# Design review: an antibody Fv against the CARD domain of mouse NOD1

Target, the CARD domain of mouse nucleotide-binding oligomerization domain-containing protein 1 (NOD1): GCHSHIKLLKINREHLVTNIRNTQCLVDNLLENGYFSAEDAEIVCACPTKPDKVRKILDLVQSKGEEVSEFFLYVLQQLEDAYVDLRLWLSEI

Starting Fv: VH: QVQLQQWGAGLLKPSETLSLTCAVYGGSFSNYIYSWIRQPPGKGLEWIGEILSSGITDYNPSLKSRVTMSVDTSKNQFSLKVSSVTAADTAVYFCARTSFLRPENIVWGKGTTVTVSS VL: QSVLTQPPSASGTPGQRVSISCSGSSSNIGSNSVWWYQQLPGTAPKLLIFFNNFRPSGVPDRFSGSKSGTSASLAISGLRSEDEADYYCAAYDSSTSSWVFGTGTKVTVL

Folding the sequences together gives this model.
Amino acid sequence: GCHSHIKLLKINREHLVTNIRNTQCLVDNLLENGYFSAEDAEIVCACPTKPDKVRKILDLVQSKGEEVSEFFLYVLQQLEDAYVDLRLWLSEI
Amino acid sequence: QVQLQQWGAGLLKPSETLSLTCAVYGGSFSNYIYSWIRQPPGKGLEWIGEILSSGITDYNPSLKSRVTMSVDTSKNQFSLKVSSVTAADTAVYFCARTSFLRPENIVWGKGTTVTVSS
Amino acid sequence: QSVLTQPPSASGTPGQRVSISCSGSSSNIGSNSVWWYQQLPGTAPKLLIFFNNFRPSGVPDRFSGSKSGTSASLAISGLRSEDEADYYCAAYDSSTSSWVFGTGTKVTVL
Repeated sequence: GCHSHIKLLKINREHLVTNIRNTQCLVDNLLENGYFSAEDAEIVCACPTKPDKVRKILDLVQSKGEEVSEFFLYVLQQLEDAYVDLRLWLSEI
Repeated sequence: QVQLQQWGAGLLKPSETLSLTCAVYGGSFSNYIYSWIRQPPGKGLEWIGEILSSGITDYNPSLKSRVTMSVDTSKNQFSLKVSSVTAADTAVYFCARTSFLRPENIVWGKGTTVTVSS
Repeated sequence: QSVLTQPPSASGTPGQRVSISCSGSSSNIGSNSVWWYQQLPGTAPKLLIFFNNFRPSGVPDRFSGSKSGTSASLAISGLRSEDEADYYCAAYDSSTSSWVFGTGTKVTVL
């Protein structure tokens, strides 16, 4: 398509690292829907800080492809809508 | 709530150009994906293409040579043209607005019947 | 253009469960989420299922979706007369950069 959810994650990386507060809910949703394996969840859990956990989640999600990236953004909007101000981009992408 | 209203010529002769317009009411136009979908009588749905408010398009490969979509952001409108129509283009044509981040919030127009005479 | 294959019809009596299959390929269902639409006669399609198995607000929980490999399924439990409609699956096809719809299934309530 004209636009990519992976690109949106890349454009907003710093905002996401700073503003995502609850990595457990994100990982749980990704696990429950088959997008993360138990190993993926363990890798994230092993990260020492919330920013490192977010960075790892973003890297894993992006590497898994467009469907996983789309799902991640959908869940993020449901869980973090009030606290994450995503840069809108359809005109720029 | 957000509504799409669509209009255009409903009866065409072969070789003419189909032209339809869809307008957004009760909501914003920017940062959405705008689509046209058609349905021939008694048949299924066929995606024609999509356009962003920026003017960037993707078209169904089987129709791409004959399809042009455009936006008029000052009027909150987007349009479809299909050139060189034949009877195979007879269908109900729907416009739709898709929310990129909240896809469950898709909005459809009511449809416009286009008939191409034989 | 590729198309997703559905049975042309399905039927059941009130209260029964009806399932509709949707068959695609690795470039559409295999790589992208599946969406389901209900279409009542003379109306625009209505979204029933997105992301394989999520329901929009207002869609009853007796509608459910699933996906395995390159195939998907819509199930209607507790079939009601108002469920008599056409049902279409849809998915993005990465190889053609386009949306593809299923051939459609007419559900009849006996």

Numbering is sequential along each chain. Binder residues carry VH or VL, and all others belong to the target.

In the starting model, VL covered a helical surface where acidic Glu67 and Glu70 lay beside aromatic Phe71 and Tyr74. CDR-H3 reached His5, Leu8, Leu73, Tyr74, Gln77 and Leu90, while CDR-H2 met the terminal stretches at Gly1, Cys2 and Ser91.

All structures and outcomes were computed, and none was confirmed by experiment. Each variant was built on, and compared with, the best design so far, called the incumbent.

## VH Arg102 to Asn

VH Arg102, in CDR-H3, only grazed Gln77. The change to Asn seemed to do nothing for predicted binding and was set aside. The new amide hydrogen-bonded to Gln77, but VH Leu101 lost its packing there and VH Pro103 left Tyr74, which may have cancelled any gain.

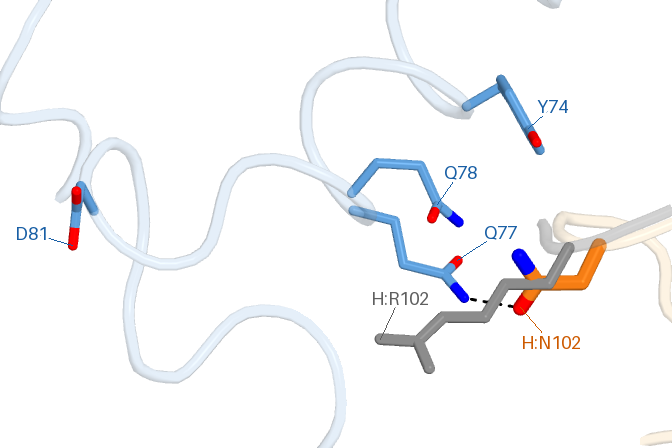
VH Arg102 (gray) to Asn (orange), with target Tyr74, Gln77, Gln78 and Asp81 in blue. Each close-up shows one of several predicted models, with close polar atoms joined by dashes; the description keeps to bonds found in a majority of the models.

## VH Leu52 to Asp

VH Leu52, in CDR-H2, rested against Cys2. With Asp, the binder was predicted to stick about as before, and the incumbent stood. The carboxylate hardly reached Cys2, though a new salt bridge between VH Arg102 and Glu80 may have made up for the lost packing.

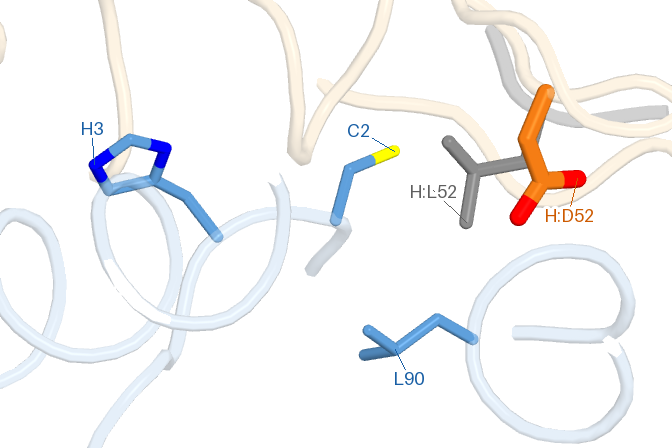
VH Leu52 to Asp, near Cys2, His3 and Leu90.

## VH Asn31 to Phe

VH Asn31, in CDR-H1, brushed Trp89 and Ser91. Modelled binding was diminished by Phe, which was dropped. The ring settled on Ser91, while VH Pro103 lost Tyr74 and VL Ser33 lost Glu67. Bulk at this edge possibly disturbed the fit along the helical surface.

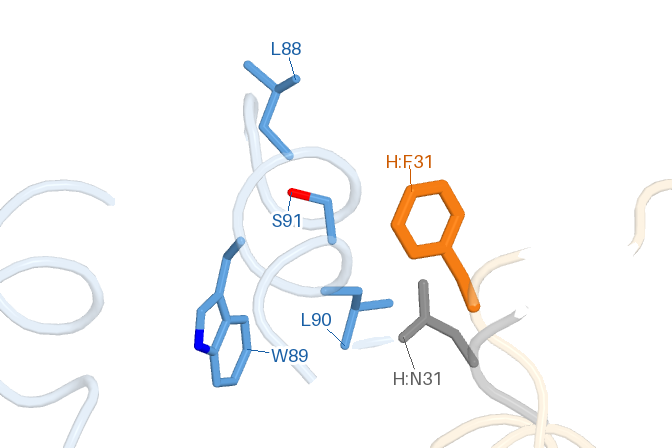
VH Asn31 to Phe, beside Leu88, Trp89, Leu90 and Ser91.

## VH Arg102 to Gln

Gln replaced the charged VH Arg102, which had only marginal contact with Gln77. Predicted affinity was higher, and this variant became the incumbent. VH Gln102 itself merely skimmed Gln77, Val84 and Arg87, so the benefit was probably indirect. VH Leu101 traded packing on Gln77 for a hydrogen bond from its own backbone, VH Phe100 reached His3, and VH Leu52 reached Ile93.

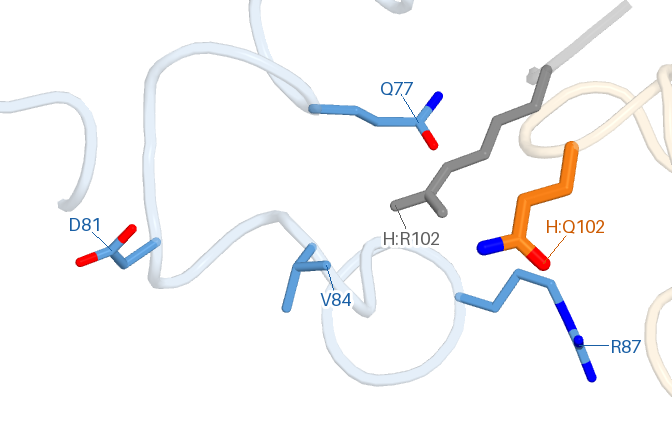
VH Arg102 to Gln, with Gln77, Asp81, Val84 and Arg87.

## VL Phe51 to Leu

VL Phe51, in CDR-L2, lay against Tyr35, Glu67, Glu70 and Phe71. Once the binder acquired Leu, the computed complex was more stable, and the substitution was carried forward. Leu kept Glu70 and Phe71 and exchanged the others for Tyr74, while VH Leu101 and VH Gln102 closed onto Gln77. A smaller hydrophobic group may have let both chains seat better on the helix.

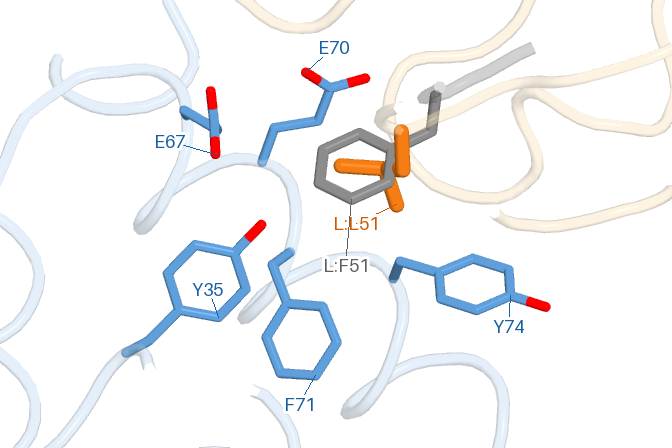
VL Phe51 to Leu, among Tyr35, Glu67, Glu70, Phe71 and Tyr74.

## VH Gln102 to Arg

VH Gln102 now packed against Gln77 and hydrogen-bonded to it. Restoring Arg seemed to make little difference to the prediction, so Gln stayed. Arg made only glancing contact with Gln77 and Gln78, while VH Asn31 bonded to the Glu92 backbone. The earlier advantage of Gln apparently depended on its surroundings.

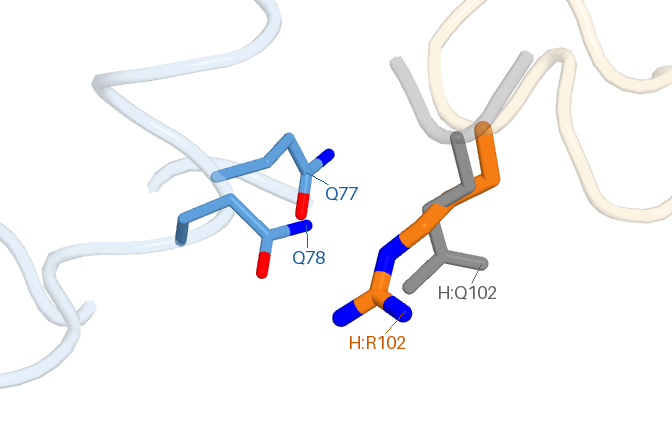
VH Gln102 to Arg, beside Gln77 and Gln78.

## VH Leu101 to Gly

VH Leu101, in CDR-H3, sat among Leu73, Gln77 and Leu90. Put simply, Gly left the modelled binder sticking much as before, and Leu was retained. Gly scarcely met Leu73, Tyr74 and Gln77, but VH Ser28, VH Asn31 and VH Tyr32 engaged Arg87, perhaps compensating for the missing side chain.

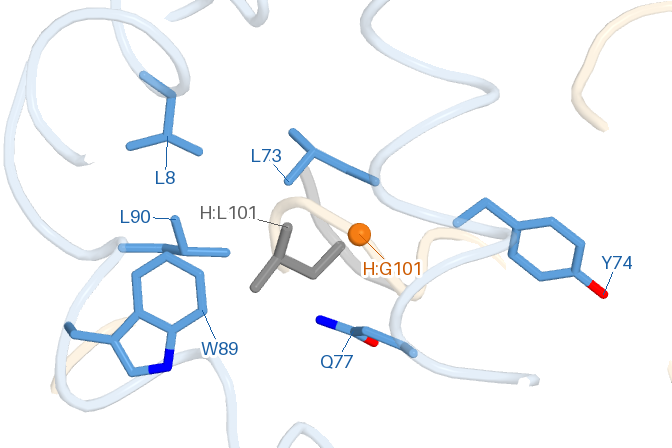
VH Leu101 to Gly, with Leu73, Tyr74, Gln77 and Leu90.

## VH Ile56 to Ser

VH Ile56, in CDR-H2, lay just within reach of Cys2. Predicted binding was diminished by Ser, and the incumbent held. Ser brushed Ile93, VH Glu50 and VH Leu52 moved from Cys2 to His3, and VH Asp58 lost Gly1. The larger, nonpolar Ile may have helped position the target's N-terminus despite little direct contact.

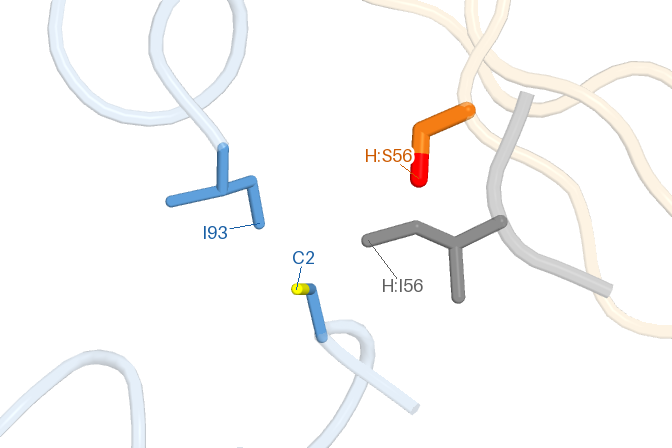
VH Ile56 to Ser, near Cys2 and Ile93.

## VH Asn31 to Glu

VH Asn31 now lightly touched Leu90, Ser91 and Glu92. The Glu variant's predicted affinity was similar to the incumbent's, and it was not adopted. Glu leaned on Arg87 without forming a salt bridge, and VH Gln102 lost its packing on Gln77. This edge seemed to tolerate a flexible polar residue better than it had Phe.

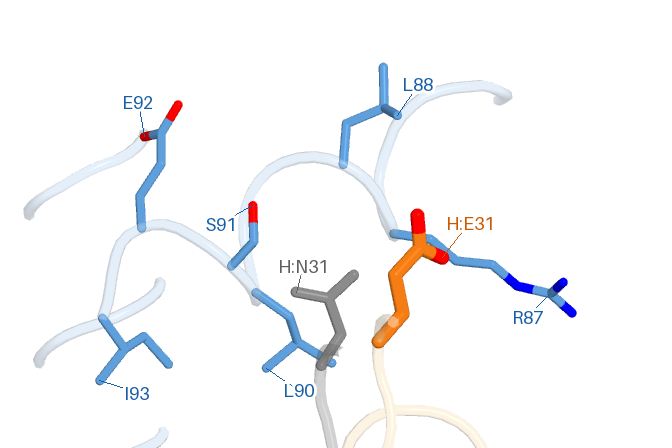
VH Asn31 to Glu, with Arg87, Leu90, Ser91 and Glu92.

## VH Phe100 to Thr

VH Phe100, in CDR-H3, covered His3, His5 and Leu8. With Thr, the complex was expected to be about as stable as before, so Phe remained. Thr gave up His3 but kept His5 and Leu8, suggesting that this patch did not require a ring.

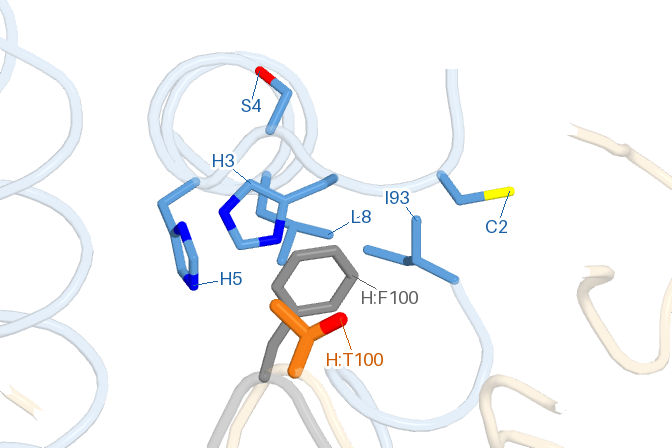
VH Phe100 to Thr, against His3, His5 and Leu8.

## VL Leu51 to Val

VL Leu51 contacted Glu70, Phe71 and Tyr74. The change to Val seemed to hurt predicted binding and was discarded. Val held only Glu70, and the Fv shifted on the target. The shorter, beta-branched side chain probably could not reach the aromatic pair.

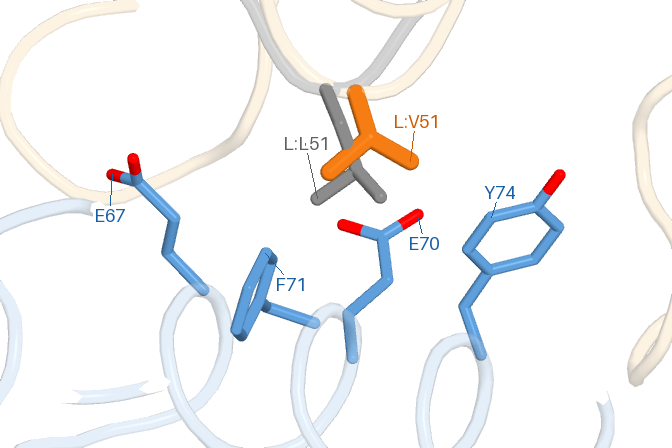
VL Leu51 to Val, facing Glu67, Glu70, Phe71 and Tyr74.

## VL Trp99 to Gln

VL Trp99, in CDR-L3, pressed against His3. Gln made the binder stick less tightly in the model, so Trp stayed. Gln found no lasting partner, and CDR-H2 lost contacts with Gly1 and Cys2 as VH Glu50 turned to His3. The broad indole likely held His3 in a position that suited the neighboring contacts.

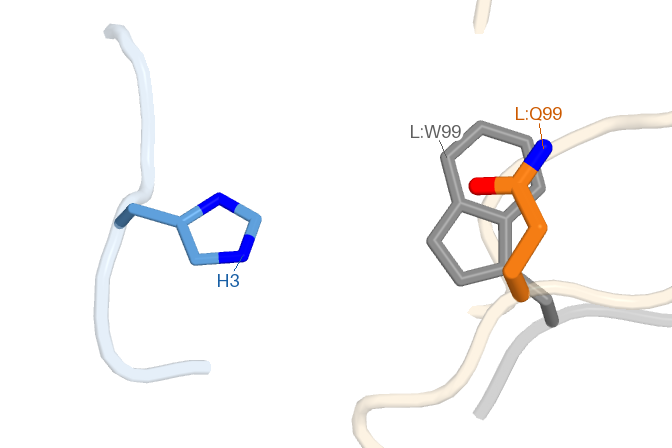
VL Trp99 to Gln, next to His3.

## VH Pro103 to Tyr

VH Pro103, in CDR-H3, rested on Tyr74. Computed binding was diminished by Tyr, which was not kept. It hydrogen-bonded to Glu70, but the Fv moved, with CDR-H1 gaining Arg87 and CDR-H2 losing packing on Gly1 and Cys2. Compact, rigid Pro may have maintained a loop shape that the bulky ring upset.

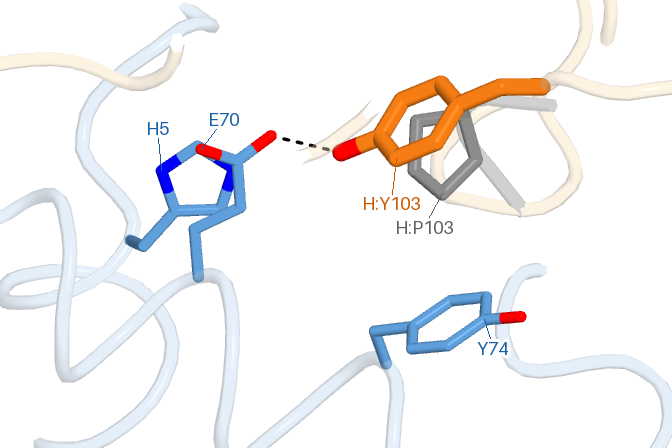
VH Pro103 to Tyr, with His5, Glu70 and Tyr74.

## VH Phe100 to Tyr

This substitution added a hydroxyl to the ring lying on His3, His5 and Leu8. Predicted affinity was slightly higher, making this variant the incumbent. VH Tyr100 kept His5 and Leu8, swapped His3 for Ile93 and hydrogen-bonded to the Cys2 backbone. Adding a polar anchor while still packing plausibly supplied the small gain.

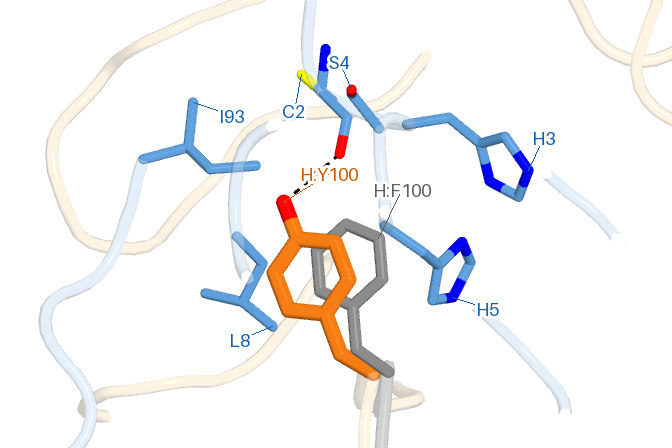
VH Phe100 to Tyr, among Cys2, His3, His5, Leu8 and Ile93.

## VL Phe54 to Leu

VL Phe54, in CDR-L2, spanned Phe71 and Tyr74. With Leu in its place, the modelled complex was less stable, and the incumbent stood. Leu retained Tyr74 but lost Phe71, so covering both from this position probably took the wider aromatic surface.

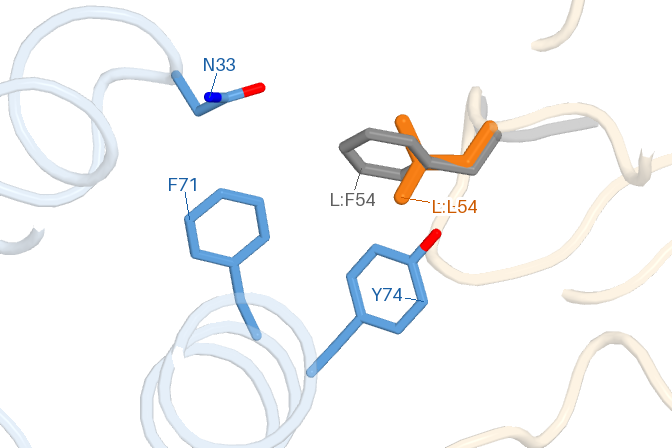
VL Phe54 to Leu, near Asn33, Phe71 and Tyr74.

## VH Tyr100 to Pro

VH Tyr100 bonded to the Cys2 backbone and lay against His5, Leu8 and Ile93. The change to Pro seemed to do little to predicted binding, and Tyr was retained. Pro packed against Leu8, Leu88 and Trp89 and bonded through its backbone to His5, while VH Asn31 engaged Leu88 and Trp89. This alternative arrangement apparently served about as well.

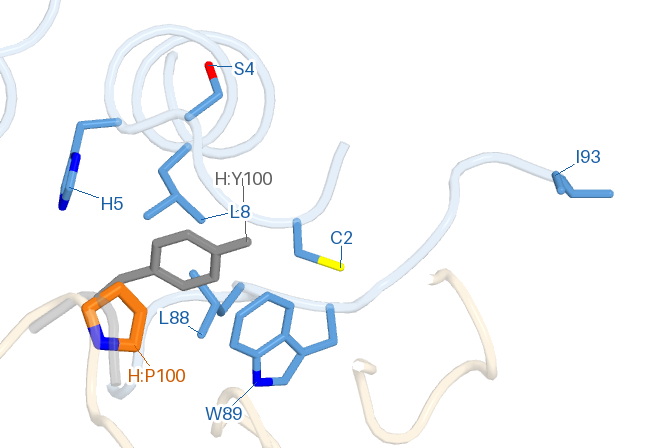
VH Tyr100 to Pro, with Cys2, His5, Leu8, Leu88 and Trp89.

## VH Leu101 to Ala

VH Leu101 now nestled among Leu73, Gln77, Leu86 and Leu90. Ala was predicted to make the binder stick less tightly and was dropped. It kept only Leu90, and VH Tyr100 lost Ile93. Lost hydrophobic packing was the likely cost, with none of the Arg87 contacts that had accompanied Gly to offset it.

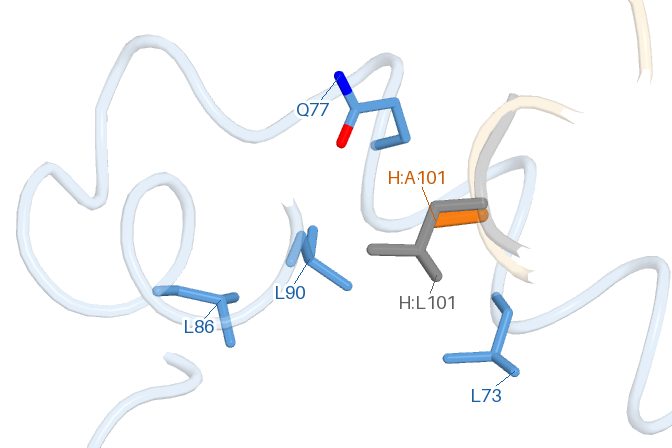
VH Leu101 to Ala, among Leu73, Gln77, Leu86 and Leu90.

## VL Asn52 to Ser

VL Asn52, in CDR-L2, hydrogen-bonded to Glu67. Modelled binding was essentially unaffected by Ser, so Asn stayed. The shorter side chain lost the bond and only grazed Glu67. That bond probably contributed little, as is common where water can take its place.

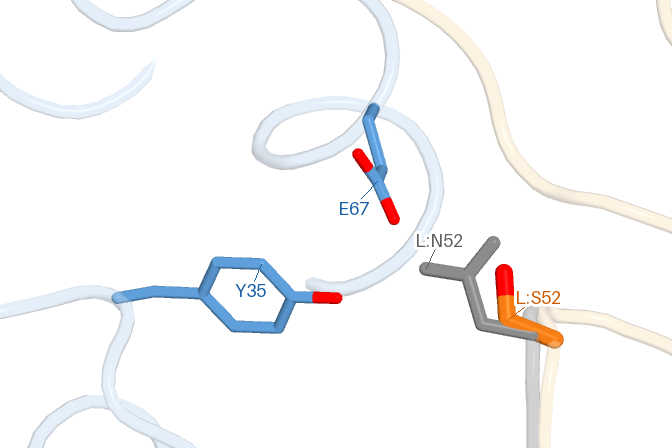
VL Asn52 to Ser, beside Tyr35 and Glu67.

## VH Leu101 to Gly, alongside VH Tyr100

Gly again replaced VH Leu101, whose partners were now Leu73, Gln77, Leu86 and Leu90. Predicted affinity was similar to the incumbent's, and Leu remained. Gly made only faint contacts, but VH Ser28 and VH Asn31 once more engaged Arg87. Its backbone freedom may have allowed a compensating fit unavailable to Ala.

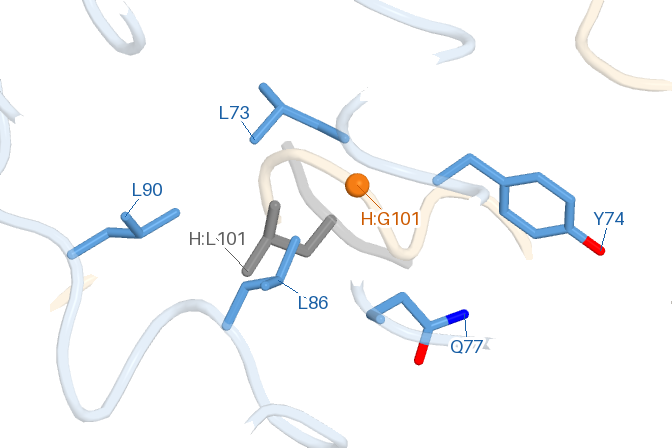
VH Leu101 to Gly, with Leu73, Tyr74, Gln77, Leu86 and Leu90.

## VH Arg102 to Gln, VL Phe51 to Leu and VH Phe100 to Tyr together

The best design overall: VH: QVQLQQWGAGLLKPSETLSLTCAVYGGSFSNYIYSWIRQPPGKGLEWIGEILSSGITDYNPSLKSRVTMSVDTSKNQFSLKVSSVTAADTAVYFCARTSYLQPENIVWGKGTTVTVSS VL: QSVLTQPPSASGTPGQRVSISCSGSSSNIGSNSVWWYQQLPGTAPKLLIFLNNFRPSGVPDRFSGSKSGTSASLAISGLRSEDEADYYCAAYDSSTSSWVFGTGTKVTVL

With these three substitutions, the Fv was predicted to bind far better than the starting design, and its interface was modelled with confidence.

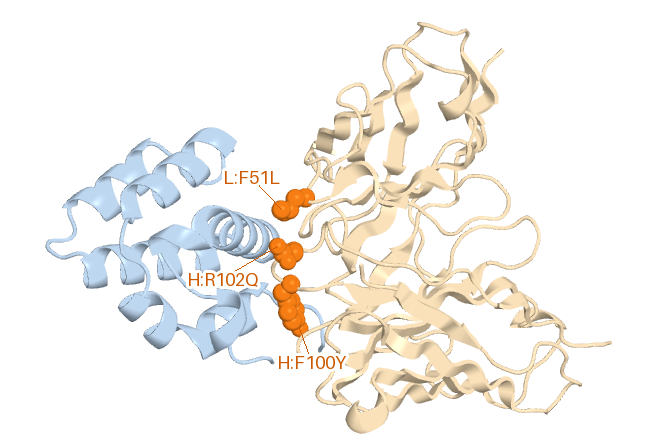
The final complex, with the target pale blue, the binder pale orange and the substituted side chains as orange spheres.

## What the predictions favored

On the helical surface, the predictions favored hydrophobic cover for both Phe71 and Tyr74, sized to each position. VL Leu51 outperformed Phe and Val, whereas VL Phe54 outperformed Leu. Compact VH Pro103 was preferable to Tyr. Framework VL Phe50 on Tyr74 and the salt bridge from VL Lys67 to Glu67 appeared in both the first and final models, but neither residue was varied.

At the target's N-terminus, they favored a broad aromatic VL Trp99 against His3, nonpolar VH Ile56, and CDR-H2 seated on Gly1 and Cys2. VH Tyr100 offered packing plus a bond to the target backbone, although its advantage was slight and the position also accepted Thr and Pro.

Around Leu73, Gln77, Leu86 and Leu90, they supported a full-sized hydrophobic VH Leu101, which Gly matched with new contacts to Arg87. Neutral VH Gln102 helped in one background, but Arg was comparable in another.

The substitutions to avoid were those that trimmed nonpolar surface at VL Leu51, VL Phe54, VL Trp99 or VH Ile56, shortened VH Leu101 to Ala, or put an aromatic ring at VH Asn31 or VH Pro103. Overall, preserving the hydrophobic fit appeared to matter more to predicted binding than any single hydrogen bond.